# Reviewing a nanobody against the PhoH2 PINc domain

The starting design was a 123-residue nanobody (VHH) lying along a strand of its target, the PINc domain of PhoH2 from Mycolicibacterium smegmatis. All structures and changes in binding described here were predicted, not measured.

Target sequence: RTYVLDTSVLLSDPWACTRFAEHEVVVPLVVISELEAKRHHHELGWFARQALRMFDDMRLEHGRLDQPVPVGTQGGTLHVELNHSDPSVLPAGFRNDSNDARILTVAANLAAEGKHVTLVSKDIPLRV

Starting design: DVQLVESGGGLVQPGGSLRLSCAASGRTSSTNAMGWFRQAPGKEREFIGAIELSGGDNYYALSEYGRFTISRDNSKNTLYLQMNSLRPEDTAVYYCAATTGGHVEDVDKYEYWGQGTLVTVSS

Numbering runs sequentially along each chain, without an antibody scheme. Binder Asn58 and Tyr60 formed backbone hydrogen bonds with target Ser121 and Leu119. Between them, binder Tyr59 rested on target Tyr3, Phe20, Thr118 and Val120. Asp57 in CDR2 formed salt bridges with target Arg19 and Lys122, as did Glu105 and Asp106 in CDR3 with target Arg1. Framework Leu62 and Tyr65 leaned against a target helix.

## Step 1: Asn58Trp + Asp106Gln

Asn58Trp + Asp106Gln was predicted to impair binding. No reliable pose emerged, leaving the new contacts unknown. Neutral glutamine could not have preserved the salt bridge from binder Asp106 to target Arg1, which may have contributed.

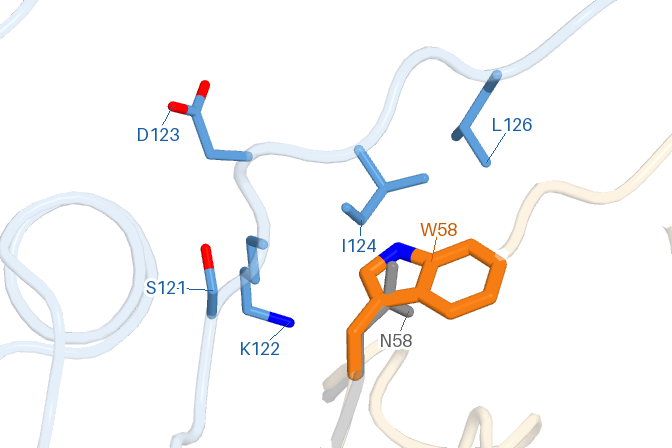
Asn58Trp near target Ser121, Asp123 and Ile124, with the old side chain gray, the new one orange and target residues blue. In every panel, a dashed line is a polar contact in that particular model; some don't hold up in repeat predictions, and the text doesn't count them.

## Step 2: Asp57Gln + Glu105Ser

The Asp57Gln + Glu105Ser substitutions reduced predicted affinity, and the binder could not be placed with confidence. Both removed acids that had faced basic target residues, so weaker charge pairing was a plausible cause.

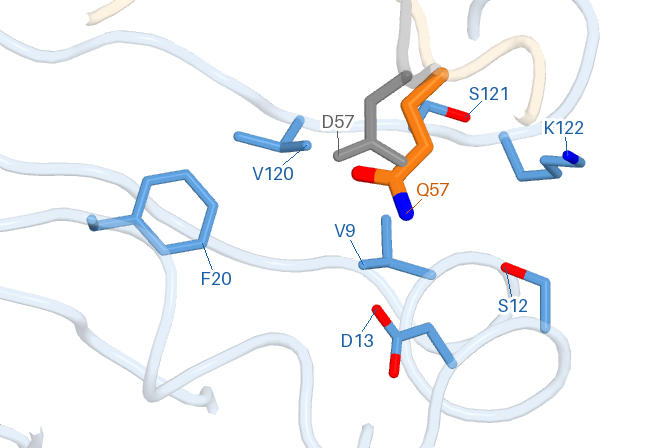
Asp57Gln beside target Phe20, Val120 and Lys122.

## Step 3: Asp57Ser + Asn58Tyr + Glu105Tyr

With Asp57Ser + Asn58Tyr + Glu105Tyr, modelled binding probably suffered. The pose shifted. Binder Ser57 hydrogen-bonded to target Lys122 in place of the former salt bridges, while binder Tyr105 left target Arg1 for Phe20 and Val120. Binder Tyr58 added packing against target Asp123 to Pro125, but its neighbour Tyr59 lost target Tyr3 and Thr118. The gains apparently did not cover the losses.

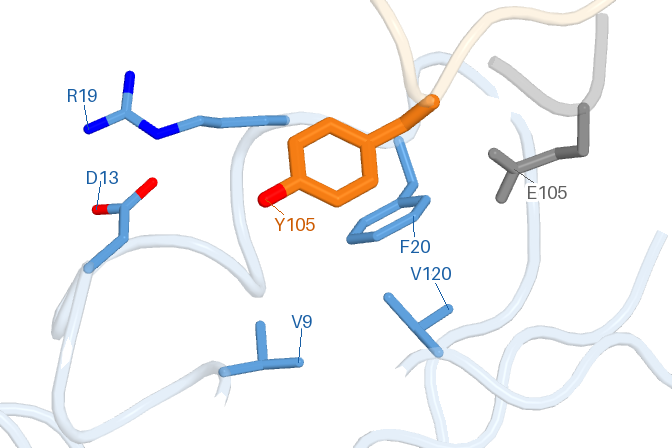
Glu105Tyr near target Arg19, Phe20 and Val120, with the old binder laid onto the new pose.

## Step 4: Tyr59Val + Glu105Leu

Given Tyr59Val + Glu105Leu, the binder was expected to bind far worse. There was no dependable pose to inspect. Valine was presumably too short to cover the patch around target Phe20, and leucine could reproduce neither glutamate's salt bridge to target Arg1 nor its hydrogen bond to target Tyr3.

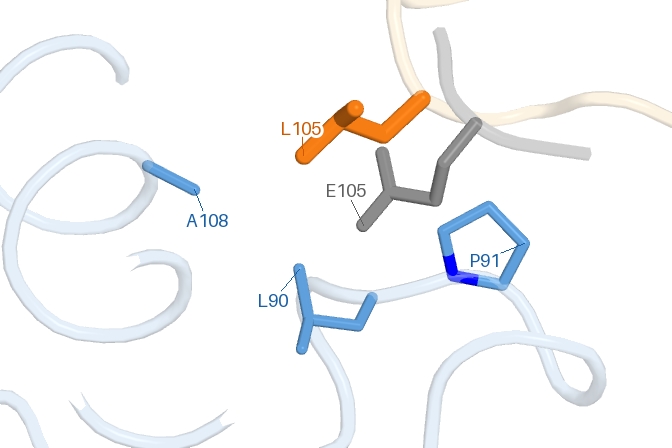
Glu105Leu near target Leu90, Pro91 and Ala108, with the old binder overlaid on the new pose.

## Step 5: Gly56Asp + Asn58His

The prediction for Gly56Asp + Asn58His was that binding probably weakened. Binder Asp56, like the glycine, only grazed the target. His58 kept the backbone bond and reached target Ile124. Binder Asp57, however, lost its salt bridge to target Arg19, perhaps unsettled by the adjacent acid.

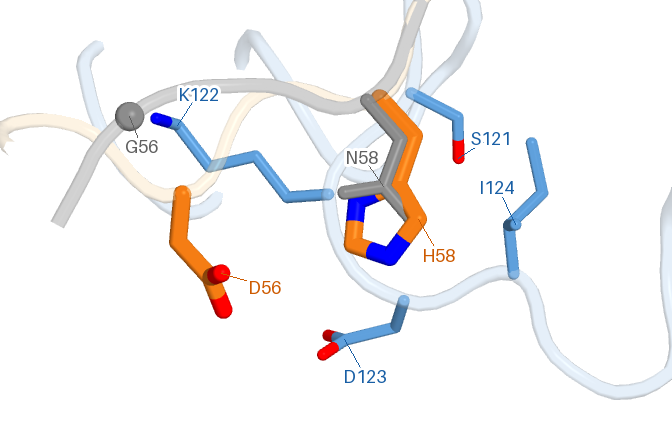
Gly56Asp + Asn58His alongside target Ser121 to Ile124.

## Step 6: Gly56Tyr + Asn58Leu + Tyr59Met

Gly56Tyr + Asn58Leu + Tyr59Met made little difference to predicted binding. In the binder, Tyr56 stayed peripheral and Leu58 retained the backbone bond. Met59 lost target Phe20 but still covered Tyr3, Thr118 and Val120, suggesting that a long hydrophobic chain could partly replace the ring. New framework packing may have offset the lost hydrogen bond from binder Glu105 to target Tyr3.

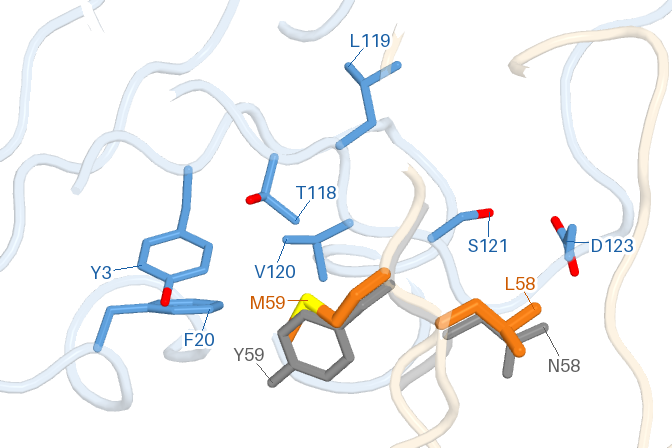
Asn58Leu + Tyr59Met with target Tyr3, Phe20, Thr118, Val120 and Ser121.

## Step 7: Asp57Val + Asp106Glu

The Asp57Val + Asp106Glu pair was roughly neutral for computed affinity. Binder Val57 gave up the salt bridges to target Arg19 and Lys122, while binder Glu106 kept the pairing with target Arg1. New contacts from binder Ile51 and Gly56 to target Asp123 may have compensated. Here the acid at position 57 appeared dispensable.

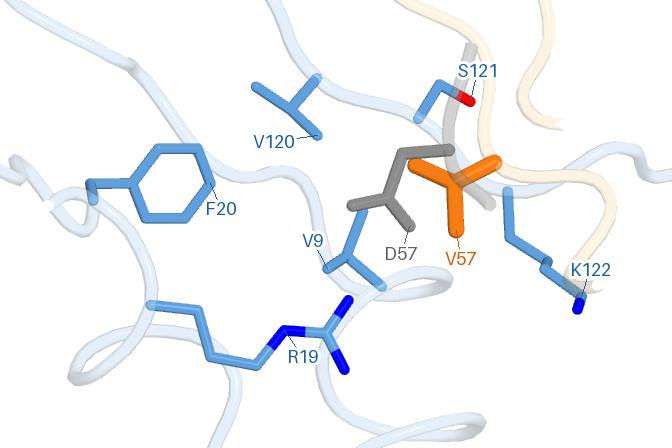
Asp57Val among target Arg19, Val120 and Lys122.

## Step 8: Asn58His + Asp106Gly

With Asn58His + Asp106Gly, predicted binding suffered, and the pose was too uncertain to interpret. As in step 1, an acid facing target Arg1 was removed, although the accompanying change again clouded the cause.

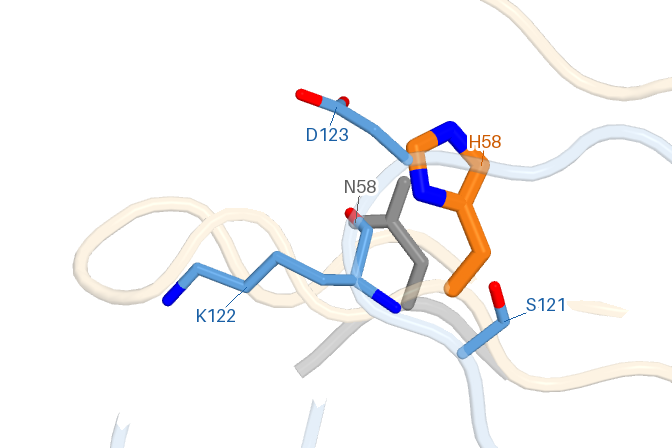
Asn58His next to target Ser121, Lys122 and Asp123.

## Step 9: Gly55Asp + Asn58Trp

Carrying Gly55Asp + Asn58Trp, the binder was expected to bind about equally well. Both positions kept their backbone hydrogen bonds. Asp55 added a salt bridge to target Arg19, and Trp58 lay against target Ile124 and Pro125, yet these contacts brought no evident benefit. Tolerance of tryptophan here suggested that Asp106Gln had been the liability in step 1.

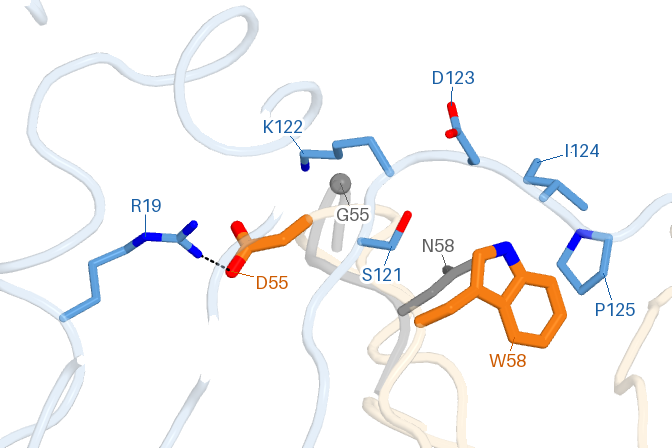
Gly55Asp + Asn58Trp with target Arg19, Lys122, Ile124 and Pro125.

## Step 10: Tyr59Phe + Glu105Tyr

Modelling of Tyr59Phe + Glu105Tyr indicated impaired binding, with no trustworthy pose. Phenylalanine preserved the ring at position 59, whereas tyrosine removed the charge facing target Arg1. The latter seemed the likelier problem, though neither change was isolated.

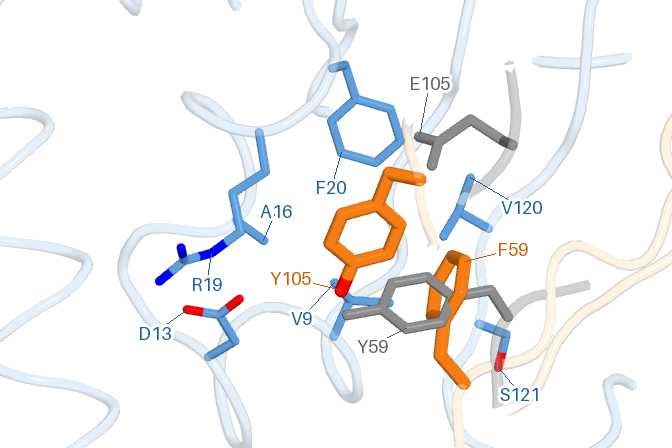
Tyr59Phe + Glu105Tyr near target Arg19, Phe20 and Val120, with the old binder superimposed on the new pose.

## Step 11: Tyr59Gln + Glu105Leu

Tyr59Gln + Glu105Leu was predicted to impair binding severely. No convincing placement emerged. The chemistry looked mismatched at both sites, with a polar amide for a largely hydrophobic patch and a hydrocarbon for target Arg1. The starting design remained the running best.

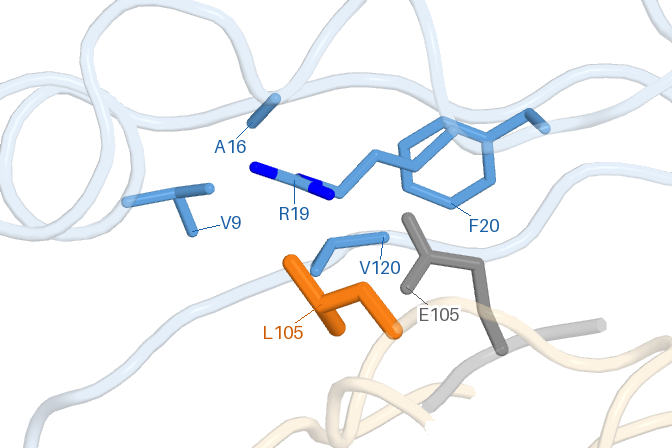
Glu105Leu near target Ala16, Arg19 and Phe20, with the old binder laid onto the new pose.

## Step 12: Glu105Asp + Asp106Glu

The Glu105Asp + Asp106Glu substitutions enhanced predicted affinity and became the running best. Both acids kept their salt bridges to target Arg1. The shorter Asp105 also retained the hydrogen bond to target Tyr3, now packed against that residue, and gained a hydrogen bond to target Thr118. This suggested a closer fit with the charge preserved, though the changes were not separated.

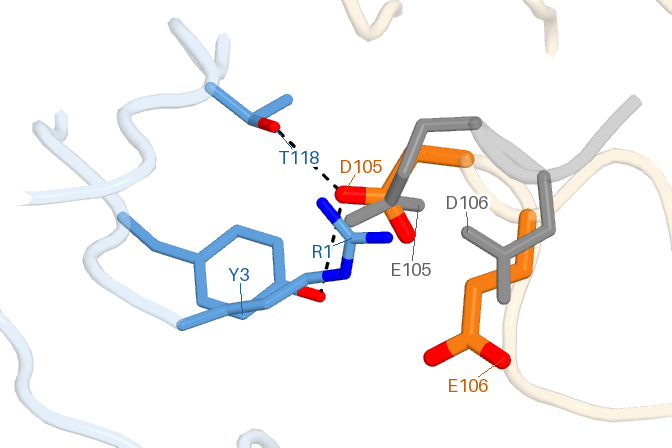
Glu105Asp + Asp106Glu facing target Arg1, Tyr3 and Thr118.

## Step 13: Thr31Leu + Gly55Tyr + Glu106Asp

With Thr31Leu + Gly55Tyr + Glu106Asp, modelled binding improved, and all three were carried forward. Binder Tyr55 kept the backbone hydrogen bond to target Lys122 and settled against target Arg19, a pairing that often suits aromatic rings. Binder Leu62 gained packing with target Val117 and Leu119. Leu31 in CDR1, like the threonine, made no lasting contact, and the restored Asp106 only brushed target Arg1. The added packing plausibly outweighed the lost salt bridge.

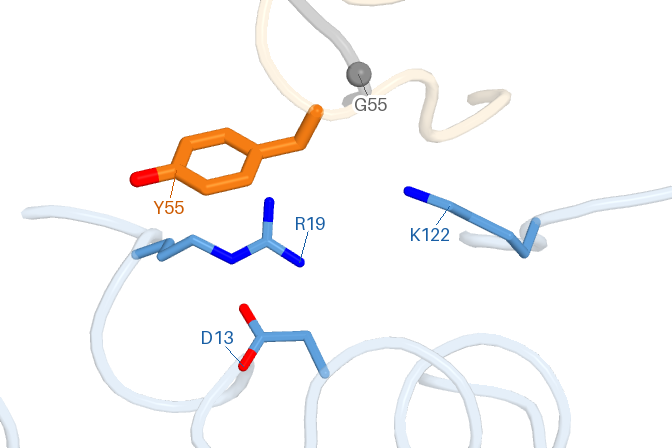
Gly55Tyr with target Asp13, Arg19 and Lys122, the old binder overlaid on the new pose.

## Step 14: Asn58Val + Asp106Glu

Given Asn58Val + Asp106Glu, the binder was expected to bind about as well as the running best, which was retained. Val58 added packing against target Lys122 and Asp123, and Glu106 regained the salt bridge to target Arg1. Binder Asp105 stopped packing against target Tyr3, possibly cancelling those gains.

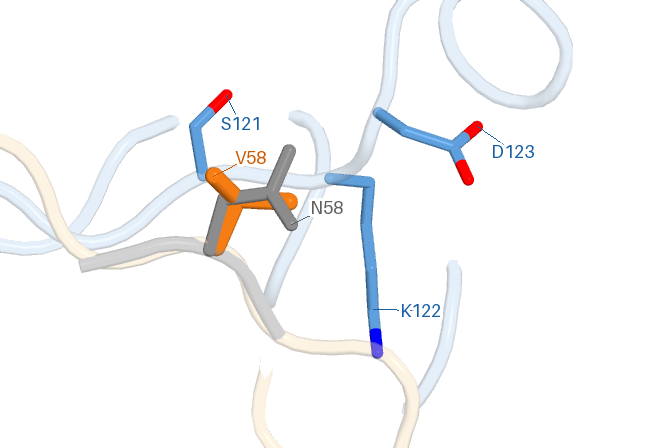
Asn58Val beside target Ser121, Lys122 and Asp123.

## Step 15: Asn58Ile + Gly102Arg

The prediction for Asn58Ile + Gly102Arg was improved binding, and both changes entered the running best. Ile58 preserved the backbone bond to target Ser121 and added contact with target Asp123. In CDR3, where glycine had made no stable contact, the long, positive Arg102 formed a salt bridge with target Glu22.

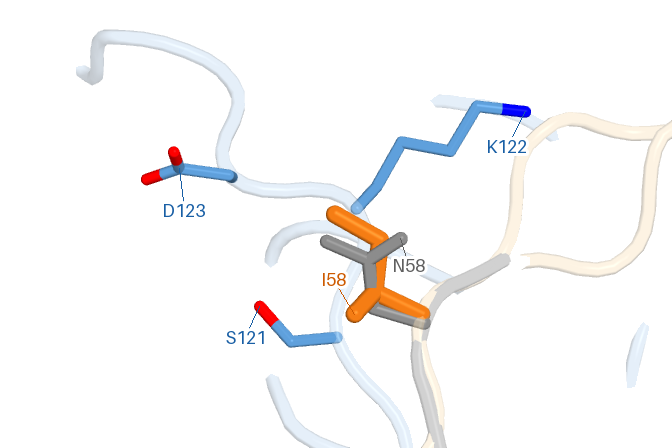
Asn58Ile alongside target Ser121, Lys122 and Asp123.

## Step 16: Ile58Val + Asp106Glu

Ile58Val + Asp106Glu left predicted binding about the same and was not kept. Val58 sat much as isoleucine had, and binder Ile51, Gly56 and Arg72 picked up contacts with target Asp123. Binder Glu106 again paired with target Arg1, while its neighbour Asp105 lost hold of target Tyr3. This variant differed from that of step 14 only by Arg102 yet matched a better design, indirectly suggesting that the arginine helped.

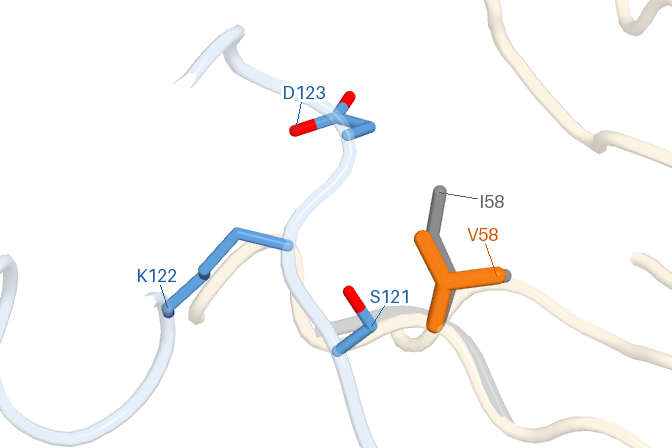
Ile58Val next to target Ser121, Lys122 and Asp123.

## The resulting design

The best design came from step 15 and carried Thr31Leu + Gly55Tyr + Asn58Ile + Gly102Arg + Glu105Asp. It was predicted to bind far better than the start, with moderate confidence in its interface.

Final sequence: DVQLVESGGGLVQPGGSLRLSCAASGRTSSLNAMGWFRQAPGKEREFIGAIELSYGDIYYALSEYGRFTISRDNSKNTLYLQMNSLRPEDTAVYYCAATTGRHVDDVDKYEYWGQGTLVTVSS

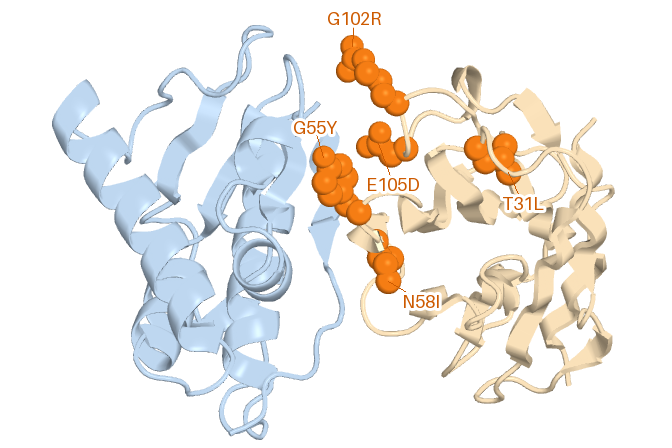
The whole final complex, with the target pale blue, the binder pale orange and side chains that differ from the start as orange spheres.

## What the predictions favored

The predictions favored backbone pairing from binder positions 58 and 60 to target Ser121 and Leu119, supported by hydrophobic packing from binder Leu62 and Tyr65. Position 58 accommodated varied side chains, including isoleucine and valine, although neither histidine variant fared well. Position 59 appeared to need hydrophobic bulk, with tyrosine retained and methionine tolerated.

Around this core, the preferred binder offered tyrosine at 55 to target Arg19, arginine at 102 to target Glu22, and aspartate at 105 to target Arg1, Tyr3 and Thr118. Binder Asp57 suited target Arg19 and Lys122 but seemed replaceable. Either acid served at binder position 106, and the contacts revealed no role for binder Leu31.

Because changes came in groups, these preferences remained inferences. The predictions argued against removing the acid at binder position 105 or 106, and most strongly against combining leucine at 105 with a small or polar residue at 59.